# Mutating a nanobody against an ArnR1-like winged helix-turn-helix protein

The target is an ArnR1-like winged helix-turn-helix domain-containing protein from Euryarchaeota.

Target sequence: MTIGKTQVVERKSKGKVLDAMLESLQDLQWHSVEEIEEKSGLPEEKLASILSFFVDFDFISRAGEKSMAKITTLGLRFLALPRE

Starting nanobody, numbered sequentially along the chain: QVQLQESGGGLVQAGGSLRLSCAASGTTFSTNFVGWYRQAPGKEREFVATIFWDGFIKYADSVKGRFTISRDNAKNTVYLQMNSLKPEDTAVYYCAVPIYDDLLDSYWGQGTQVTVSS

Folding the sequences together gives this model.
């Protein structure tokens, strides 16, 4: 399933929702998806899409039949990198 | 337009080696992070390796010690050197560049088949 997109977005300021989500997980603990949904206030479909994106790029791990999420060391490192 | 092209796949006996390449246009690897991923038939796509713009590298546990990711910024190309290949490494291998924004886009190559026979 190869998808080619012509949209190029290299500026990191556009990922503010994504950054907030990763920051909520930066304590290195497992969080339930239900907890994340309640705290974020995001619609269920949007949350699922964000979590899938983070799994695809190894920013988070999933467990408990995808009911739990935890930031990875890669996700932590990404949060710490400058994004100008 | 960002375009990614993988190459270097093929058929190889267990214990053998292959080197995959991912050439990019429309973006530069020196300012992004790039990952290698793989998908075997009937399975979910899985992470293999990534290299960040500052040179930090992460490997999946299953390939650690056998695979090496590297980058040639002058050629705008990322490589995956795969040694000590096993039948369970058989998959279509993709390189990808995430577009880190609230639209959740990413660019993926078309993939290159790696088949490891016993």
């Amino acid at each position: 399933m190869t998808i080619g997109k012509t949209q190029v977005v290299e500026r990191k300021s556009k990922g503010k929702v994504l950054d907030a989500m990763l920051e909520s997980l930066q304590d290195l603990q497992w969080h339930s998806v239900e907890e994340i949904e309640e705290k974020s206030g995001l619609p269920e479909e949007k949350l699922a899409s964000i979590l899938s994106f983070f799994v695809d790029f190894d920013f988070i791990s999933r467990a408990g039949e995808k009911s739990m999420a935890k930031i990875t060391t890669l996700g932590l490192r990404f949060l710490a990198l400058p994004r100008e | 337009q960002v375009q990614l092209q993988e190459s270097g796949g093929g058929l190889v006996q267990a214990g053998g080696s292959l080197r995959l390449s991912c050439a990019a246009s429309g973006t530069t690897f020196s300012t992004n992070f790039v990952g290698w991923y793989r998908q075997a038939p009937g399975k979910e796509r899985e992470f293999v390796a990534t290299i960040f713009w500052d040179g930090f590298i992460k490997y999946a546990d299953s390939v650690k010690g056998r695979f090496t990711i590297s980058r040639d910024n002058a050629k705008n190309t990322v490589y995956l050197q795969m040694n000590s290949l096993k039948p369970e490494d058989t998959a279509v291998y993709y390189c990808a560049v995430p577009i880190y924004d609230d639209l959740l886009d990413s660019y993926w190559g078309q993939g290159t088949q790696v088949t490891v026979s016993s």

All structures and effects described here come from computational prediction, and none is measured.

## Round 1

Q: What does Thr31Asn/Pro98Phe do to the starting binder?

A: Computed binding goes up, and this design becomes the reference, the best so far on which new mutations are made. In CDR3, Phe98 lies against target Phe53, whereas proline also reached target Phe57. In CDR1, Asn31 grazes target Glu84. The pose shifts, bringing binder Phe33 onto target Phe53 and Phe57 and breaking the salt bridge from binder Arg45 to target Asp56. Better aromatic packing may explain the gain, but neither mutation can be credited alone.

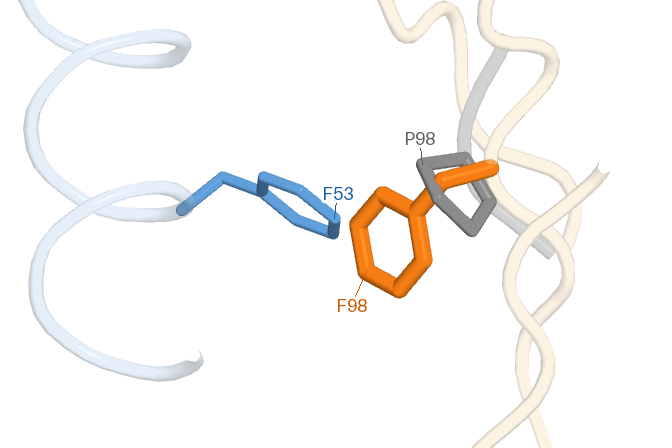
Pro98Phe beside target Phe53, with the old binder laid onto the new pose, the old side chain gray, the new one orange and the target blue. The close-ups each come from a single predicted structure, whose polar contacts are dashed; only those that persist from model to model count as bonds in the text.

## Round 2

Q: How does Phe52Leu, in CDR2, compare with the reference?

A: Predicted binding is essentially unchanged, so Phe52 stays. Its ring rests on target Phe57 and Phe59, while leucine keeps only Phe57. A smaller hydrophobic side chain seems adequate in this setting.

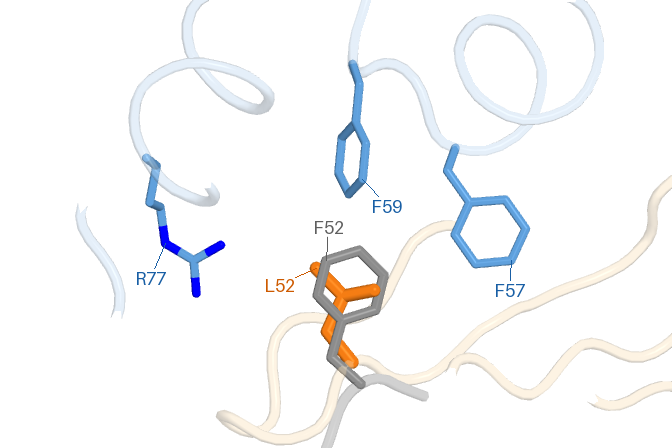
Phe52Leu with target Phe57, Phe59 and Arg77.

## Round 3

Q: What follows from Lys58Asn in CDR2?

A: The predicted effect is positive, and Asn58 joins the reference. Like lysine, it sits against target Asp58, but it adds a hydrogen bond to the backbone of target Asp56, which its short amide may be better placed to reach. Nearby rings also change partners: binder Phe52 moves from target Phe59 to Phe78, and binder Phe56 picks up both.

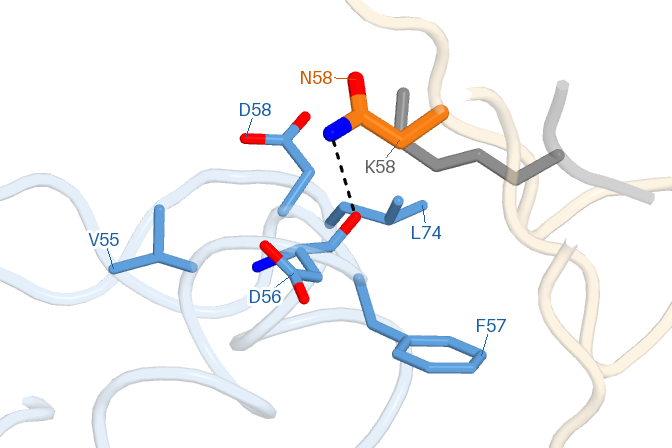
Lys58Asn with target Val55, Asp56, Phe57, Asp58 and Leu74.

## Round 4

Q: What happens with Phe33Asn in CDR1?

A: Computed binding goes down, and the mutation is dropped. Binder Phe33 nestles among target Phe53, Phe57, Phe59 and Phe78, of which asparagine reaches only Phe57. A small polar amide is probably a poor substitute for a nonpolar ring in this aromatic cluster.

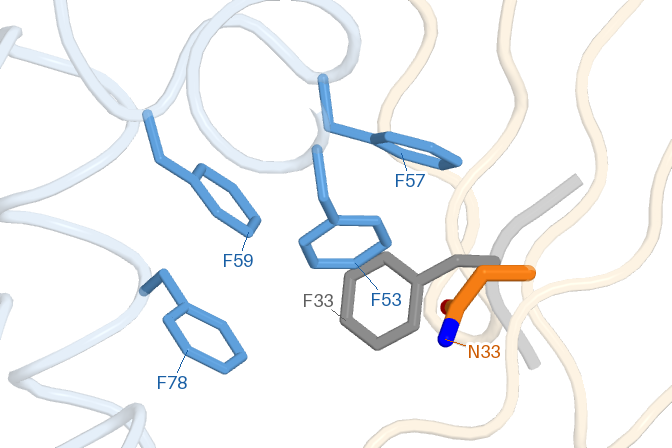
Phe33Asn among target Phe53, Phe57, Phe59 and Phe78.

## Round 5

Q: How does the design respond to Phe56Leu in CDR2?

A: The predicted effect is about neutral, and the reference keeps Phe56. Leucine still covers target Leu74, Arg77 and Phe78 but gives up Phe59 and Leu81. The hydrophobic contact that remains may be the part that matters most.

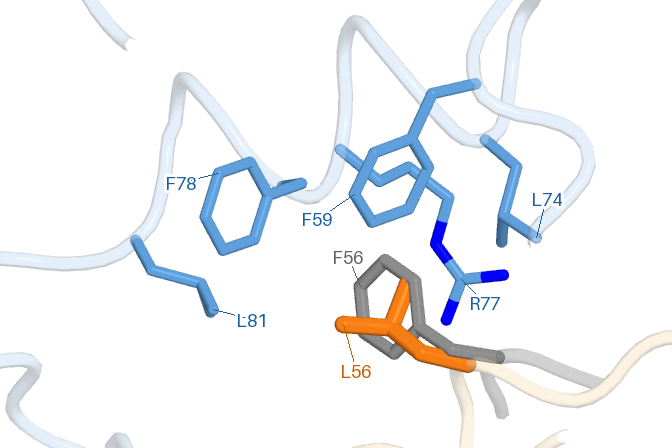
Phe56Leu with target Phe59, Leu74, Arg77, Phe78 and Leu81.

## Round 6

Q: What is the effect of Phe33Leu/Ile57Met?

A: Predicted binding is reduced, so neither mutation is kept. Leu33 meets the same target phenylalanines as Phe33 did, and in CDR2 Met57 loses isoleucine's faint contact with target Leu74. The pose shifts, and binder Phe56 leaves target Phe59, Phe78 and Leu81. The contacts of the mutated residues explain little, though the rearrangement may contribute.

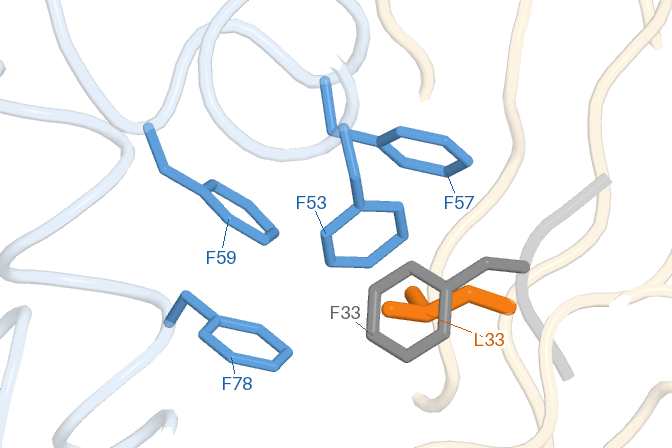
Phe33Leu among target Phe53, Phe57, Phe59 and Phe78.

## Round 7

Q: How does Phe33Tyr/Ile51Val fare?

A: Computed binding goes down sharply, and the reference stands. Tyr33 retains target Phe57, Phe59 and Phe78 but loses Phe53, while Val51 in CDR2 lacks isoleucine's light touch on target Phe57. The binder also settles into a different pose. A hydroxyl may be hard to accommodate among nonpolar rings, although the shorter side chain at binder position 51 could share the blame.

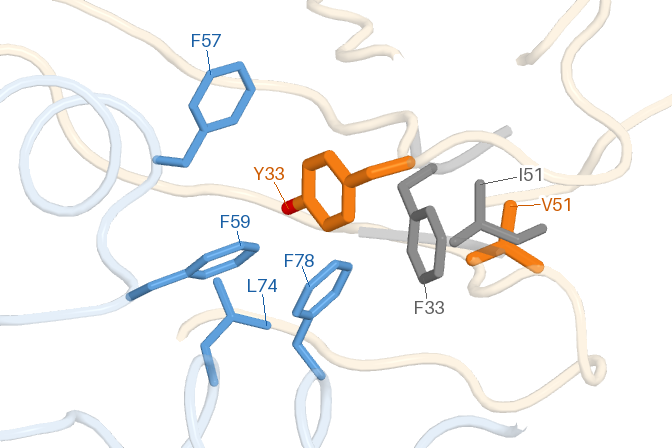
Phe33Tyr/Ile51Val with target Phe57, Phe59, Leu74 and Phe78, the old binder laid onto the new pose.

## Round 8

Q: What comes of Phe33Val/Asn58Lys?

A: The predicted effect is strongly negative, and both mutations are discarded. Within the target's aromatic cluster, Val33 reaches only Phe57. Restoring binder Lys58 removes the hydrogen bond to the backbone of target Asp56. Both losses plausibly count, in line with rounds 3 and 4.

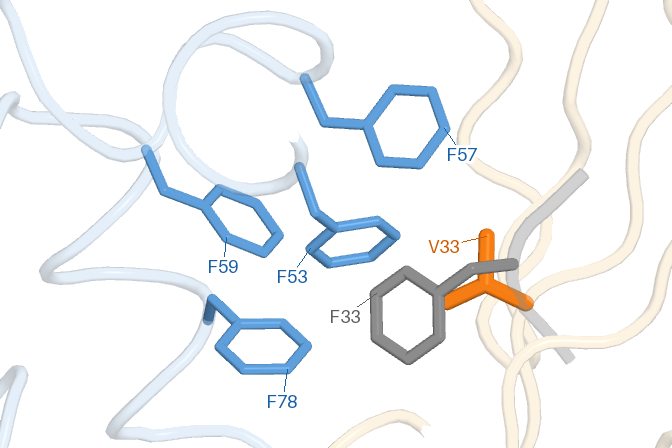
Phe33Val among target Phe53, Phe57, Phe59 and Phe78.

## Round 9

Q: What does Phe52Leu do now that the reference carries Asn58?

A: This time predicted binding is reduced, and Phe52 is retained. The ring now lies on target Phe78, whereas leucine turns to target Phe57 and Phe59. Binder Phe56 also loses target Phe59, Phe78 and Leu81. The same mutation is neutral in round 2, which suggests that the ring matters in the CDR2 arrangement that comes with Asn58.

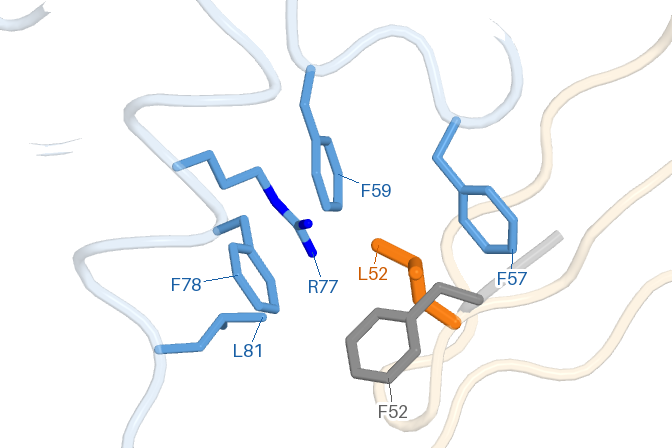
Phe52Leu with target Phe57, Phe59, Arg77, Phe78 and Leu81.

## Round 10

Q: How does Trp53Leu, in CDR2, affect the design?

A: Predicted binding is improved, and Leu53 enters the reference. Tryptophan rests against target Leu81, which leucine only brushes, and the salt bridge from binder Asp102 to target Lys14 disappears. These contacts do not explain the gain, but a bulky ring appears unnecessary here.

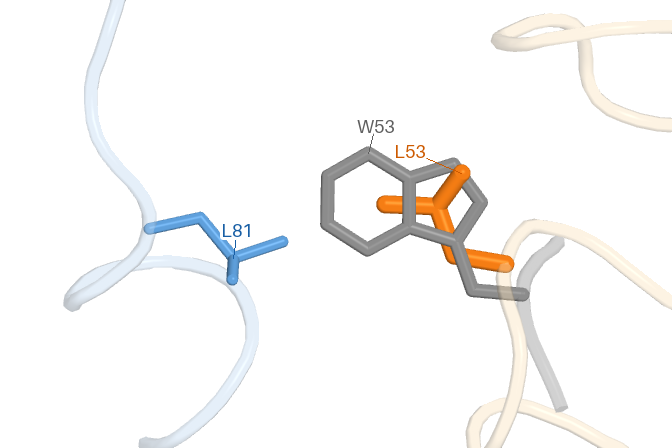
Trp53Leu beside target Leu81.

## Round 11

Q: What is the result of Phe52Met?

A: Computed binding goes down a long way, so the reference is unaltered. Methionine keeps the contact with target Phe78 and adds target Phe57 and Phe59. Meanwhile, binder Phe56 loses target Phe59 and Phe78, and binder Tyr37 no longer presses against target Asp56. As in round 9, the replacement seems to gain contacts at its neighbour's expense.

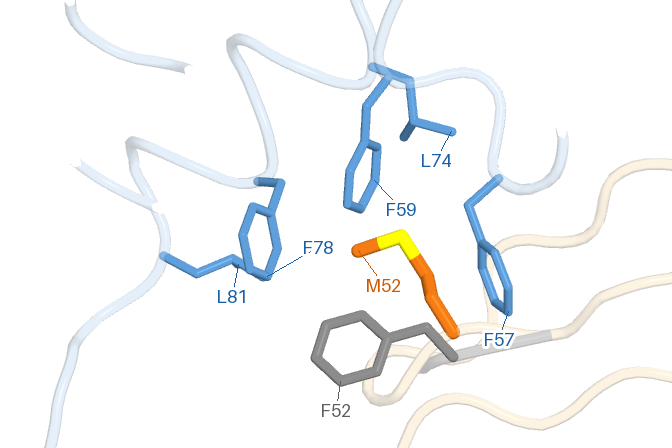
Phe52Met with target Phe57, Phe59, Leu74, Phe78 and Leu81.

## Round 12

Q: How does Phe33Leu/Tyr100Phe compare with the reference?

A: Predicted binding is greatly reduced, and the pair is set aside. Leu33 holds target Phe53 and Phe57 but lets go of Phe59 and Phe78. In CDR3, Tyr100 hydrogen-bonds to the side chain and backbone of target Asp19. Phe100 lacks the hydroxyl and loses those bonds, though it stays against target Leu18 and Phe78. Losing this polar anchor is probably costly, but its share cannot be separated from that of Leu33.

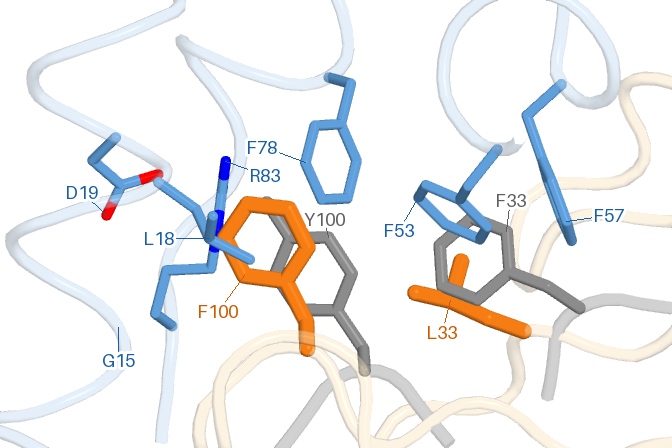
Phe33Leu/Tyr100Phe with target Gly15, Leu18, Asp19, Phe53, Phe57 and Phe78.

## Round 13

Q: What happens with Thr50Pro in CDR2?

A: The predicted effect is negative, and Thr50 stays. Threonine hydrogen-bonds to the backbone of target Asp56 and lies against both that residue and target Phe57. Proline, which cannot donate a hydrogen bond, keeps only Phe57. Framework Tyr37 of the binder also loses its bond to target Asp56, so the cost likely comes from disturbing this polar network.

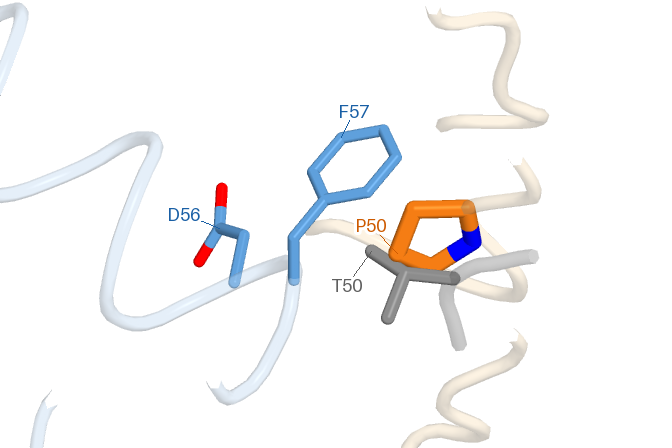
Thr50Pro with target Asp56 and Phe57.

## Round 14

Q: What follows from Leu103Tyr/Asp105Trp in CDR3?

A: Computed binding goes down steeply, and neither mutation is carried forward. Leu103 fits among target Lys14, Val17, Leu18, Lys46 and Ile50, with a backbone hydrogen bond to Lys46. In the shifted pose, tyrosine keeps only Lys14. Trp105 trades aspartate's salt bridge with target Lys46 for glancing contact with target Arg11 and Lys12. Excess bulk and the lost charge may both contribute.

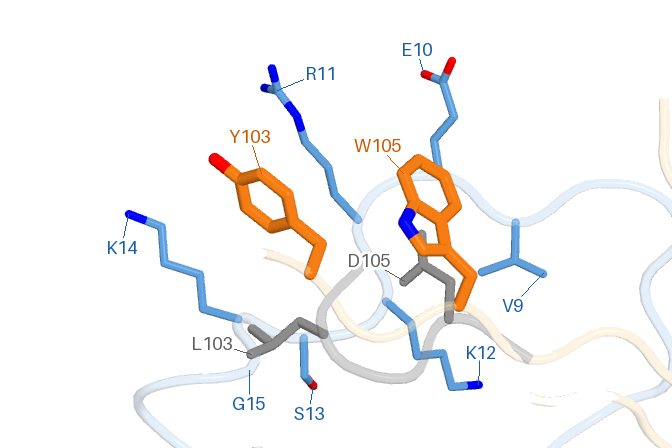
Leu103Tyr/Asp105Trp with target Val9 through Gly15, the old binder laid onto the new pose.

## Round 15

Q: How does the design respond to Phe52Glu/Leu53Trp?

A: The predicted effect is large and negative, leaving the reference in place. The variant cannot be placed reliably on the target, so its contacts are unknown. Glu52 puts a charge where a ring met target Phe78, which is probably unfavorable, and Trp53 reverses the helpful mutation of round 10.

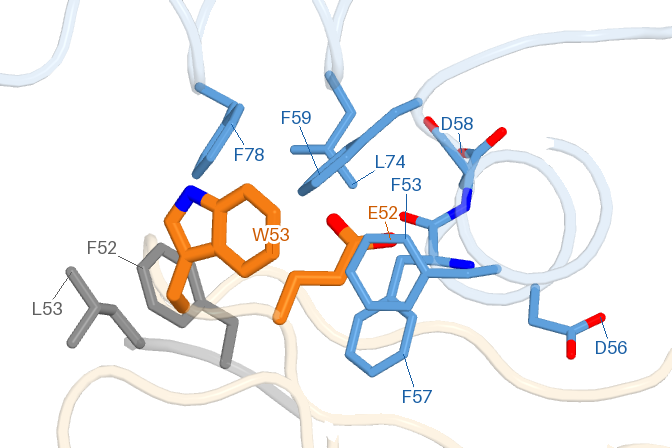
Phe52Glu/Leu53Trp laid onto the earlier design's pose, with target residues including Phe57, Phe59, Leu74 and Phe78.

## Round 16

Q: What does Phe98Asn/Leu103Pro do?

A: Predicted binding is much reduced, and both mutations are dropped. Binder Phe98 touches target Phe53 and Phe57 in the reference, but asparagine keeps only Phe53. Pro103 retains only target Lys46, without the backbone hydrogen bond, and binder Tyr100 loses part of its hold on target Asp19. CDR3 likely suffers from burying less hydrophobic surface, and proline may also distort the loop.

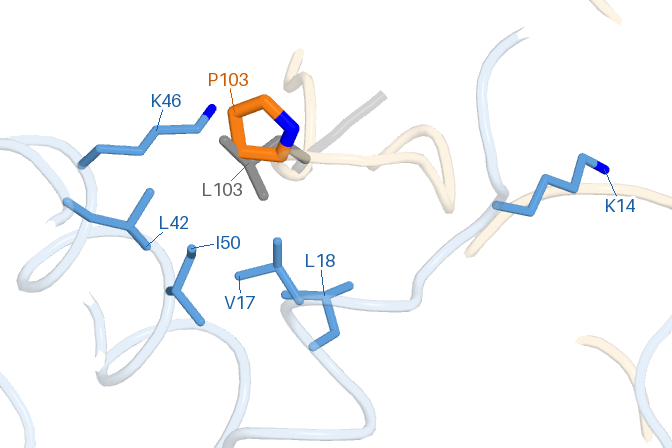
Leu103Pro with target Lys14, Val17, Leu18, Leu42, Lys46 and Ile50.

## Round 17

Q: What is the effect of Phe33Asn/Phe56His?

A: Computed binding goes down by a wide margin, and the reference holds. Asn33 loses target Phe59 and Phe78, and of the broad patch under Phe56, histidine keeps only target Leu74. Phe33Asn is unfavorable alone in round 4. Since leucine is tolerated at binder position 56, histidine's polarity may add to the cost, but it is not tested separately.

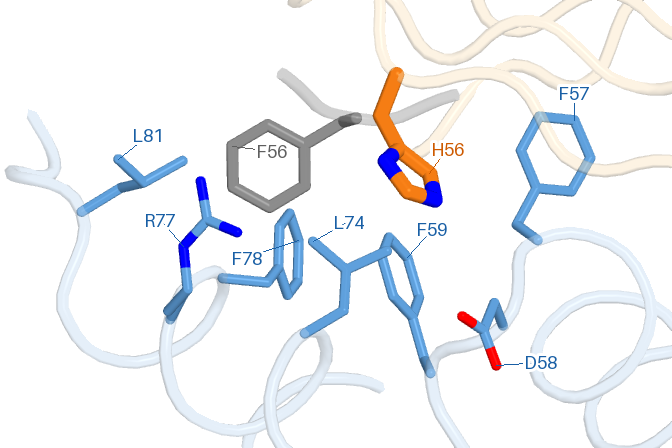
Phe56His with target residues including Phe59, Leu74, Arg77, Phe78 and Leu81.

## The resulting design

The best design is the reference from round 10, carrying Thr31Asn/Trp53Leu/Lys58Asn/Pro98Phe. Its predicted binding is greatly improved over the start, and its interface is modelled with confidence.

Final sequence: QVQLQESGGGLVQAGGSLRLSCAASGTTFSNNFVGWYRQAPGKEREFVATIFLDGFINYADSVKGRFTISRDNAKNTVYLQMNSLKPEDTAVYYCAVFIYDDLLDSYWGQGTQVTVSS

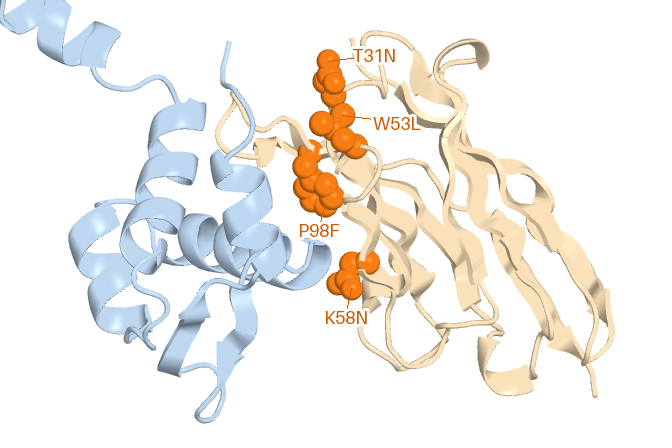
The whole final complex, with the target pale blue, the binder pale orange and the side chains that differ from the start as orange spheres.

## What this target wants from a binder

The predictions favor nonpolar rings against the target's cluster of Phe53, Phe57, Phe59 and Phe78. Binder Phe33 spans the cluster, with Phe98 and Phe52 alongside. Every variant that replaces Phe33 has lower computed binding, although only asparagine is tested alone. Once binder Asn58 is present, position 52 prefers phenylalanine to leucine or methionine. Binder position 56 accepts phenylalanine or leucine, and position 53 does better with leucine than with tryptophan.

Around target Asp56, the predictions favor neutral hydrogen-bonding side chains: binder Thr50 and Asn58 for its backbone, and Tyr37 for its side chain.

In the favored CDR3, Tyr100 bonds to target Asp19, Leu103 and Leu104 cover target Leu18 and Ile50, and Asp105 pairs with target Lys46. Support for these choices comes from modelled contacts and paired mutations, and Leu104 is never varied.

The predictions argue against small or polar side chains facing the aromatic cluster, against proline at binder position 50 and, less certainly, against proline at 103 or bulky rings at 103 and 105. They also favor checking a mutation again when its neighbours change, because a substitution tolerated in one setting can be costly in the next.